A tyrosine on one of the target's helices sat amid the hydrophobic side chains of the binding site, with a row of glutamates on a helix nearby. The target was the pentacotripeptide-repeat region of a PRORP domain-containing protein from Amygdaloideae, and the binder was a nanobody of 114 residues. All structures and binding outcomes here were predicted by computation, not measured.

Target sequence: MKLLRSSSNPWRGYAISRVFGALFYSTEVLPSSSSPPFELLHSRIWQIRNPRDSILPVLRQWRVEGGDVKQPELQGFIKRLRGYRRYCHALQISEWMSDEMKHVLRPGDIAVRLDLTSKVHGLEEAERYFDSIPESLKVVPVYGALLYCYAKHNCLEKAESVFEKMKELGFLKVPLCYNTMLNLYSQMGKHGKPLRM

Starting nanobody: QVQLQESGGGLVQAGGSLRLSCAASGSISNPRSMGWYRQAPGKQREFVAISMRYGTLPAGSVKGRFTISRDNAKNTVYLQMNSLEPEDTAVYYCNVLQNNRMYWGQGTQVTVSA

Backbone model:
């Protein structure tokens, strides 16, 4: 594997899926007798090579052509785009799913959007999105995503505050949040003090 | 200005115990977290344990053997090190997080002989 400074990225190999546990979407494709084949939509999405070109016109045209898109299929596209580091495109689908298609989002979808928002727009916008989430949906995957966002940005005090809140709510049942904090403390220690040579 | 004063290091035989302490003084009021790191010869500094306001978190390599505690009234953190092994030989550094900044002590040597 040819990697950019492969040993210098402390978050390498620490995927968002480790923070959220089993955030793997189950994509069971149901037969659609009257819709254009889902493979055609997939093909159109992957033909967008410039990361600055929006994916939304493709989705909107698909709907005009009578195509249907179910939530599990959109989740599948998001997962694949994230795997190819096409975060802007993944976020566009995530936002389209809730804002234009009006799908009822599950906590895992919200957690994915929070993570994508931080990767694409930065921490301040991710905080605004988190604040907009109804309290009933701020459960383990959503808090875990926020913790990871703060940890990745080396916001130690905010990460600790989120960790405490998760402890109060009984959300610290899996090792991923502990491992997030362990990695954060490890990174903060490597370059935090001038040492005499 | 925050000052950290570490003590309790020294030479101990394998299987033994040591208790490190670190008092924070100066411009410090109720630090958010206090912790310990260590650096063995020729290695990078590694995390050992942290005492947050909401609990403690040991590194996996020392879990079960090392216990961190703190006295908030004295701004002092302690590291009880049991079942010491030669691999625990290092300079141990105290650290404090306050106002989104990390402050470091000068370190105390711990040497574990076989």

Numbering runs sequentially along each chain, without an antibody scheme, so every residue numbered above 114 is the target's. The tyrosine, Y185, lay against the nanobody's framework residues Y37 and F47 and its CDR2 residues I50 and L57. The glutamates E157, E160 and E164 faced the CDR loops. A script chose the swaps, all in the nanobody, and applied each set to the running best.

The first mutant was G55S+L97F. G55 in CDR2 only grazed K167, while L97 in CDR3 rested against L156 and E157. The modelled interface was likely better than that of the starting design, and this mutant became the running best. S55 hydrogen-bonded to E164 through both backbone and side chain, F97 kept the leucine's partners, and M52 reached E164, although N100 let go of E157. A small hydroxyl suits a carboxylate and a phenyl ring offers more nonpolar surface, so either swap may have contributed.

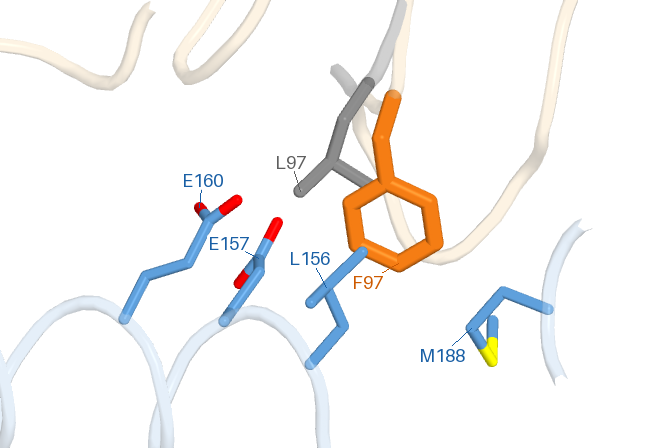
L97F with the target's L156, E157, E160 and M188, showing the old side chain in gray, the new one in orange and target residues in blue. Each close-up shows one of several predicted models, with close polar atoms joined by dashes; the description keeps to bonds found in a majority of the models.

In R32Y+S33G+R53W, all the replaced residues had been bonded to glutamates. In CDR1, R32 lay along E157 and formed a salt bridge with E160, to which S33 was hydrogen-bonded; R53 in CDR2 made a backbone hydrogen bond to E164. Relative to the running best, the mutant was predicted to be a far poorer binder. No reliable pose emerged. Removing two positive charges and a hydroxyl opposite an acidic helix was a plausible cause.

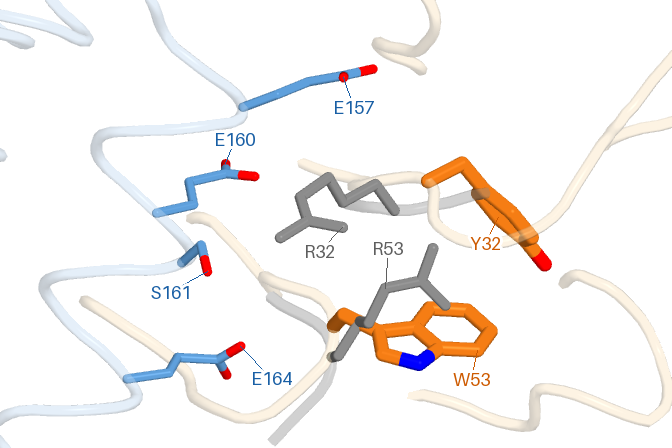
R32Y and R53W laid onto the earlier pose, with the target's E157, E160, S161 and E164.

Y54H+L57F altered CDR2. Y54 had leaned on E164 and made a backbone hydrogen bond to it, and L57 had nestled among Y178, M181, L182 and Y185. With these swaps the modelled complex seemed about as tightly bound, and the running best was retained. F57 kept the leucine's neighbours and added F163, while H54 turned to K167, and R53 and S55 lost their hydrogen bonds to E164. Extra hydrophobic contact may have offset the polar losses.

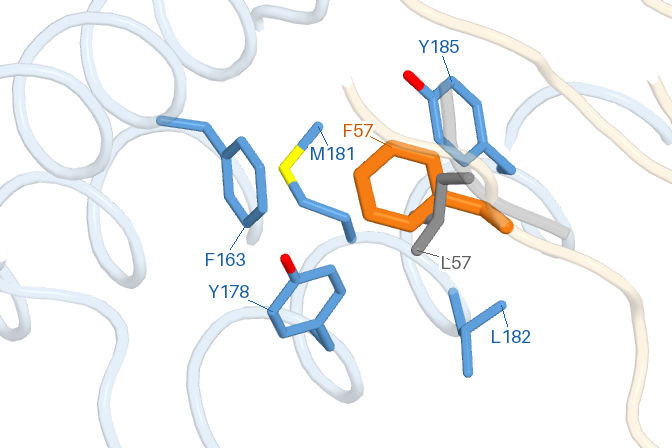
L57F among the target's F163, Y178, M181, L182 and Y185.

I50E+Y54G+F97I changed the residues that touched Y185, E164 and the L156–E157 pair, respectively. The calculations indicated that it strongly disfavored complex formation. Its placement on the target was uncertain. A carboxylate would be a poor substitute for isoleucine against a tyrosine ring, and two aromatic side chains had gone as well, so the blame could not be divided.

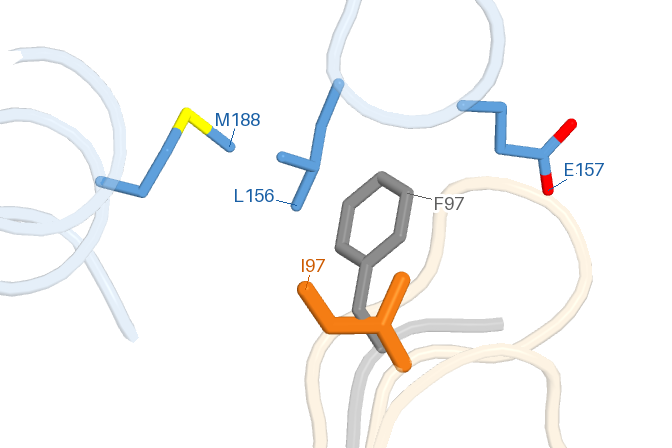
F97I laid onto the earlier pose, with the target's L156, E157 and M188.

R53Y+L57D replaced the arginine whose backbone bonded to E164 and the leucine in the hydrophobic patch around L182. The prediction amounted to a large setback. The model settled on no dependable arrangement. Aspartate was the likelier culprit, since burying its charge would cost hydration that nonpolar neighbours could not repay.

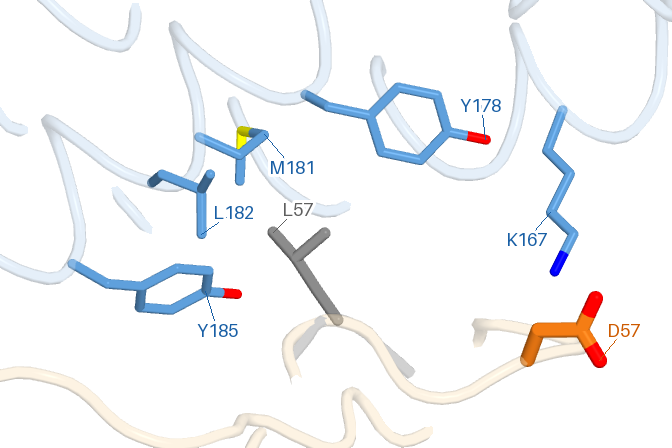
L57D laid onto the earlier pose, with the target's K167, Y178, M181, L182 and Y185.

R32K+L57Y involved the salt bridge to E160 and the same hydrophobic patch. The nanobody was now expected to bind much less readily. Again there was no trustworthy pose to inspect. Lysine keeps the charge but lacks arginine's broad hydrogen-bonding head, and tyrosine adds a hydroxyl to the ring tolerated earlier at position 57. Either difference could have mattered.

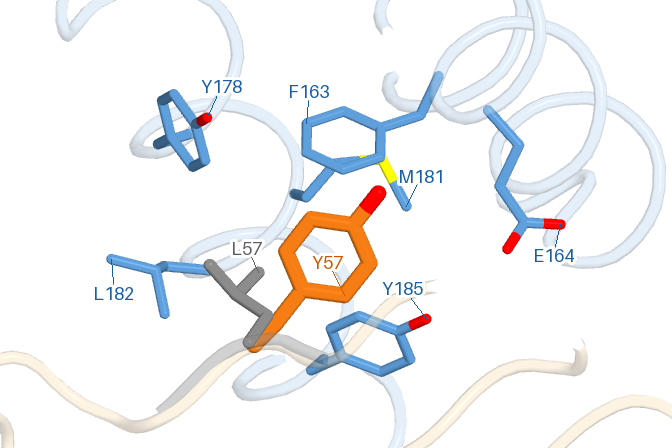
L57Y laid onto the earlier pose, with the target's F163, E164, Y178, M181, L182 and Y185.

Y54R+L57Y+N99K combined swaps at Y54, which contacted E164, at L57 in its patch, and at N99 in CDR3, which just brushed E157. The computed interface was likely far worse than that of the running best. No convincing complex was found. Adding positive charge near the glutamates was evidently not enough, and the recurrence of L57Y cast suspicion on that swap.

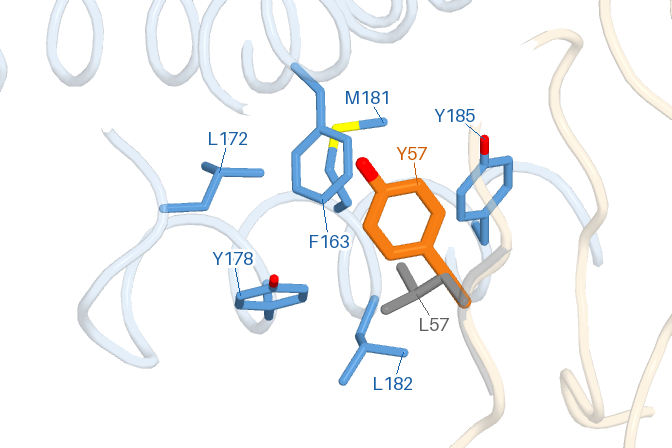
L57Y laid onto the earlier pose, with the target's F163, L172, Y178, M181, L182 and Y185.

S33G+M52S+Y54H removed the hydroxyl bonded to E160, the CDR2 methionine spanning E160, F163 and E164, and the tyrosine on E164. Compared with the running best, it made a much poorer predicted binder. G33 had no lasting contact and S52 scarcely reached the glutamates. H54 touched E164 and made a backbone hydrogen bond to K167, but R53 and S55 lost their backbone bonds to E164. Since Y54H had appeared in a neutral mutant, the shortened side chains at 33 and 52 were the more probable cause.

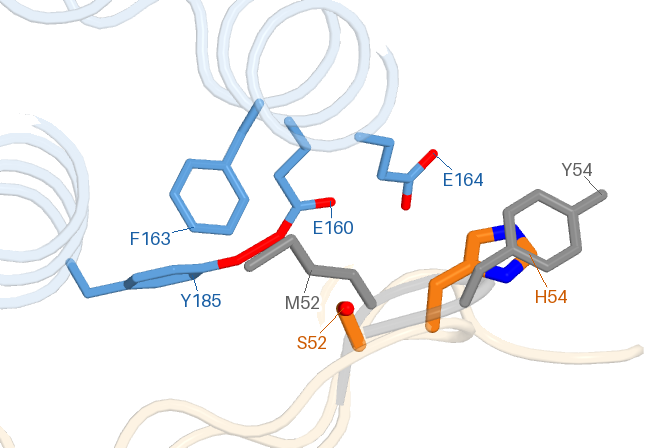
M52S and Y54H with the target's E160, F163, E164 and Y185.

S55N+F97E exchanged the serine bonded to E164 and the ring resting on L156 and E157. In the model, the complex seemed more loosely bound. N55 preserved the hydrogen bonds to E164 and added one to K167. E97 still touched L156 but brought its negative charge close to E157 and E160, and R32's salt bridge shifted from E160 to E157. Repulsion at position 97 was the most natural explanation.

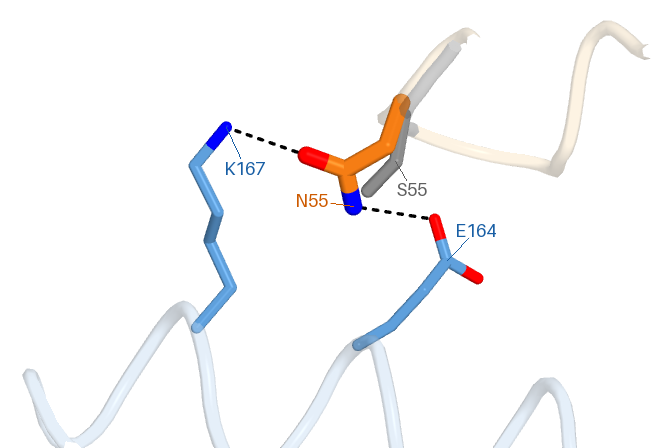
S55N with the target's E164 and K167.

I28L+S55D+L57Y changed a CDR1 residue with no regular target contact, along with E164's serine partner and the leucine in the patch. By calculation, the set heavily disfavored complex formation. The nanobody took a different pose, with L28 still out of contact. D55 formed a salt bridge with K167 and a hydrogen bond with Y178, while Y57 lay against P175 and Y178. These contacts apparently did not make up for those abandoned at E164, L182 and Y185.

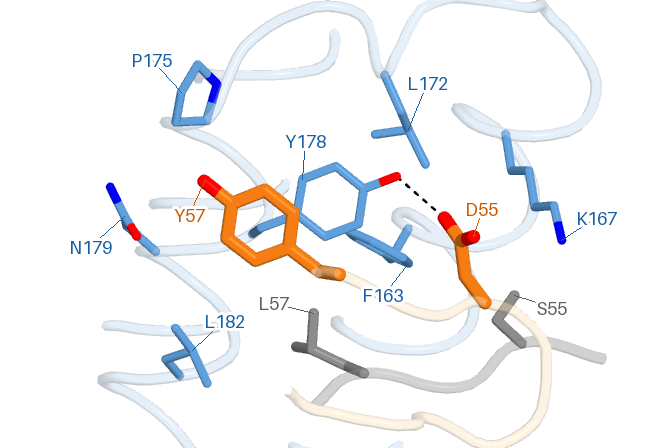
S55D and L57Y with the target's F163, K167, L172, P175, Y178, N179 and L182.

R32N+I50T+L57R replaced the arginine paired with E160 and two aliphatic residues touching Y185. The predicted result was a severe setback. The nanobody moved to another surface, where N32 hydrogen-bonded to the target's Q47, T50 touched the target's L40 and R57 met the target's P37. Losing a salt bridge while making two hydrophobic positions polar probably left the original site little to hold.

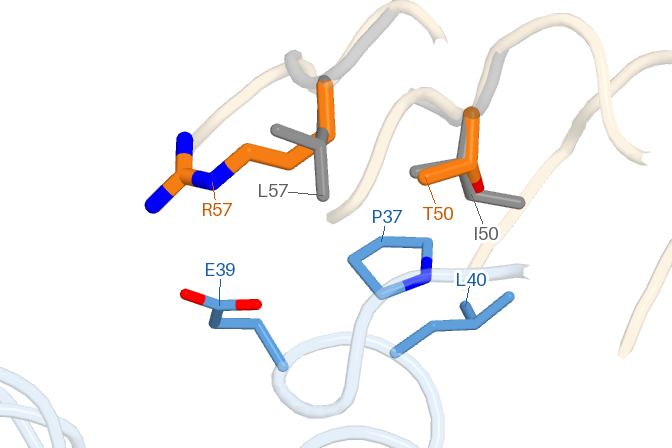
L57R and I50T, with the old binder laid onto the new pose, beside the target's P37, E39 and L40.

In I50L+R53E+M102F, the outgoing residues were I50 on Y185, R53 with its backbone bond to E164, and M102 of CDR3 on M188. The mutant was predicted to bind less readily. L50 and F102 kept their predecessors' partners, whereas E53 lost the bond and hardly met E164. Charge reversal beside that glutamate was a likely reason, though the altered hydrophobic shapes could also have counted.

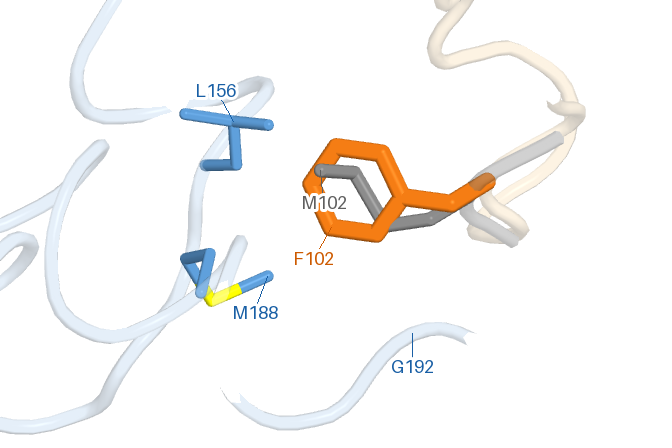
M102F with the target's L156, M188 and G192.

R53Y+P58R+M102S revisited R53, bonded through its backbone to E164, and M102, resting on M188, and included P58 of CDR2, which only skimmed L182. The modelled interface was likely better than that of the running best, and all three swaps were carried forward. Y53 kept the backbone bond, R58 remained marginal and S102 made no sustained contact. Y54 gained a backbone hydrogen bond to K167, and R32 traded its salt bridge with E160 for packing against E160 and S161. L57 drew away from M181 and Y185. These contacts did not clearly explain the gain, but the tolerance of R53Y strengthened the case against L57D in their earlier pairing.

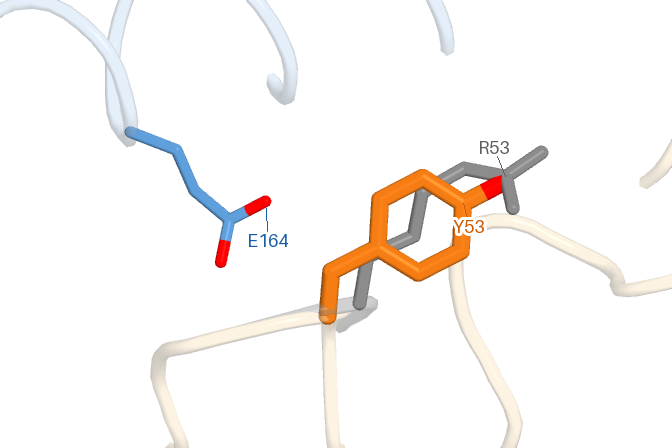
R53Y with the target's E164.

I50L+N99F+S102D altered I50 on Y185, N99, whose backbone now hydrogen-bonded to E157, and the non-contacting S102. Relative to the new running best, it was computed to be a far poorer binder. No pose could be assigned with confidence. I50L had previously preserved the Y185 contact, so a bulky ring or an extra acid in CDR3, near E157, seemed more suspect.

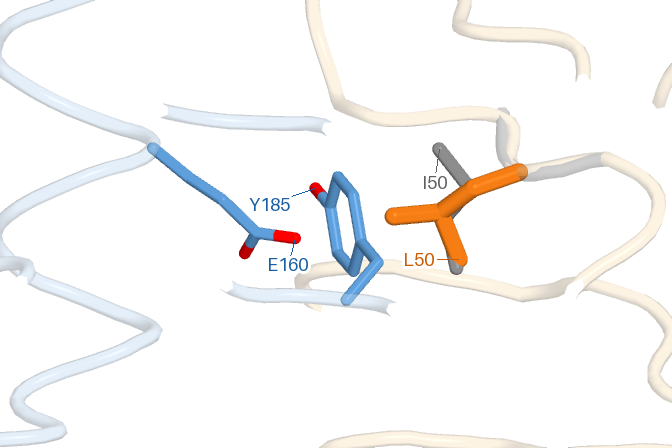
I50L laid onto the earlier pose, with the target's E160 and Y185.

S55I+L57Y replaced the serine bonded to E164 and the leucine now lying against F163, Y178 and L182. The predicted complex seemed far more loosely bound. Its geometry remained unresolved. Isoleucine could not supply the serine's side-chain hydrogen bond, and L57Y had by now accompanied a large loss with several different partners.

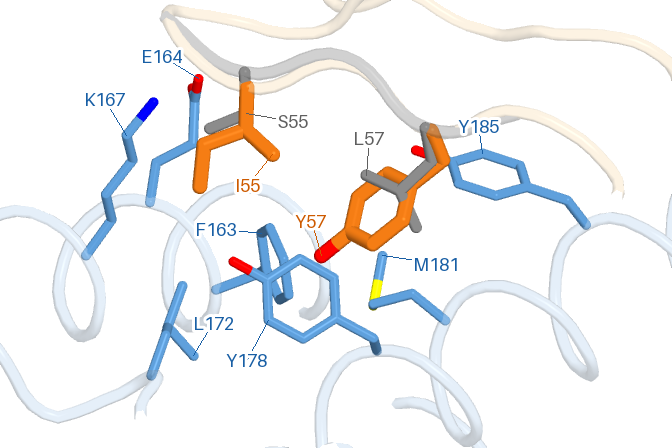
L57Y and S55I laid onto the earlier pose, with the target's F163, E164, K167, L172, Y178, M181 and Y185.

S55D+S102T changed two serines, one bonded to E164 and the other clear of the target. The calculations indicated that the pair strongly disfavored complex formation. D55 gave up E164 for a salt bridge with K167, and T102 only grazed M188. Y54 lost its bond to K167 and L57 exchanged F163 for Y185, while R32 regained its bridge to E160. Aspartate was probably responsible, since it would repel the glutamate that serine had bound.

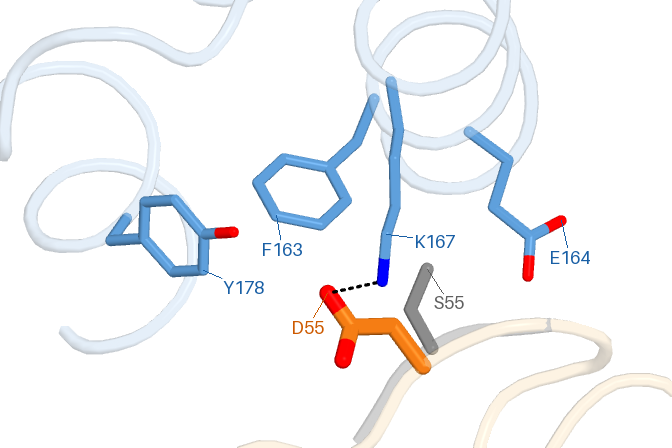
S55D with the target's F163, E164, K167 and Y178.

The best design overall carried R53Y+G55S+P58R+L97F+M102S. It was predicted to bind far better than the start, with a confidently modelled interface.

Final nanobody: QVQLQESGGGLVQAGGSLRLSCAASGSISNPRSMGWYRQAPGKQREFVAISMYYSTLRAGSVKGRFTISRDNAKNTVYLQMNSLEPEDTAVYYCNVFQNNRSYWGQGTQVTVSA

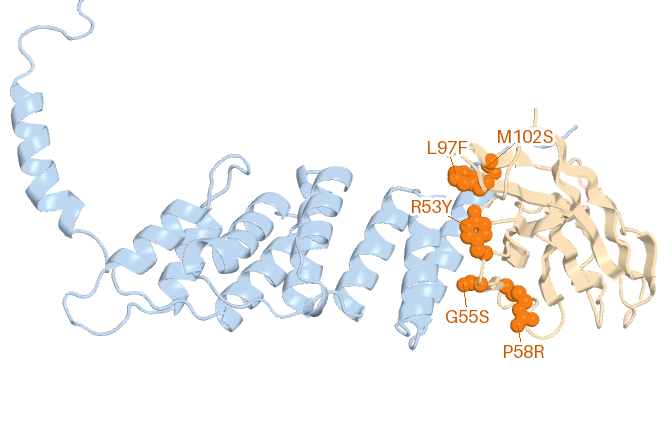
The final complex, with the target in pale blue, the nanobody in pale orange and side chains differing from the start as orange spheres.

The predictions favored a binder that offered hydrogen-bond donors to the acidic helix and nonpolar surface to the patch beside it, although no swap was tested alone. In the final model, E164 received backbone bonds from positions 53 to 55, a side-chain bond from S55 and a salt bridge from R32, while S33 bonded to E160. Favored packing came from M52 across E160, F163 and E164, from I50 with framework Y37 and F47 around Y185, and from F97 against L156, E157 and M188. Framework R45 and W104 bonded to the target backbone at G189 and G192. Position 57 suited leucine or phenylalanine, whereas position 53 accepted arginine or tyrosine and position 102 needed no contact.

The predictions argued against replacing R32, shrinking S33 and M52 together, or putting tyrosine or a charged residue at 57. Every mutant that introduced an aspartate or glutamate was predicted to bind worse, even when the new acid found a salt bridge with K167.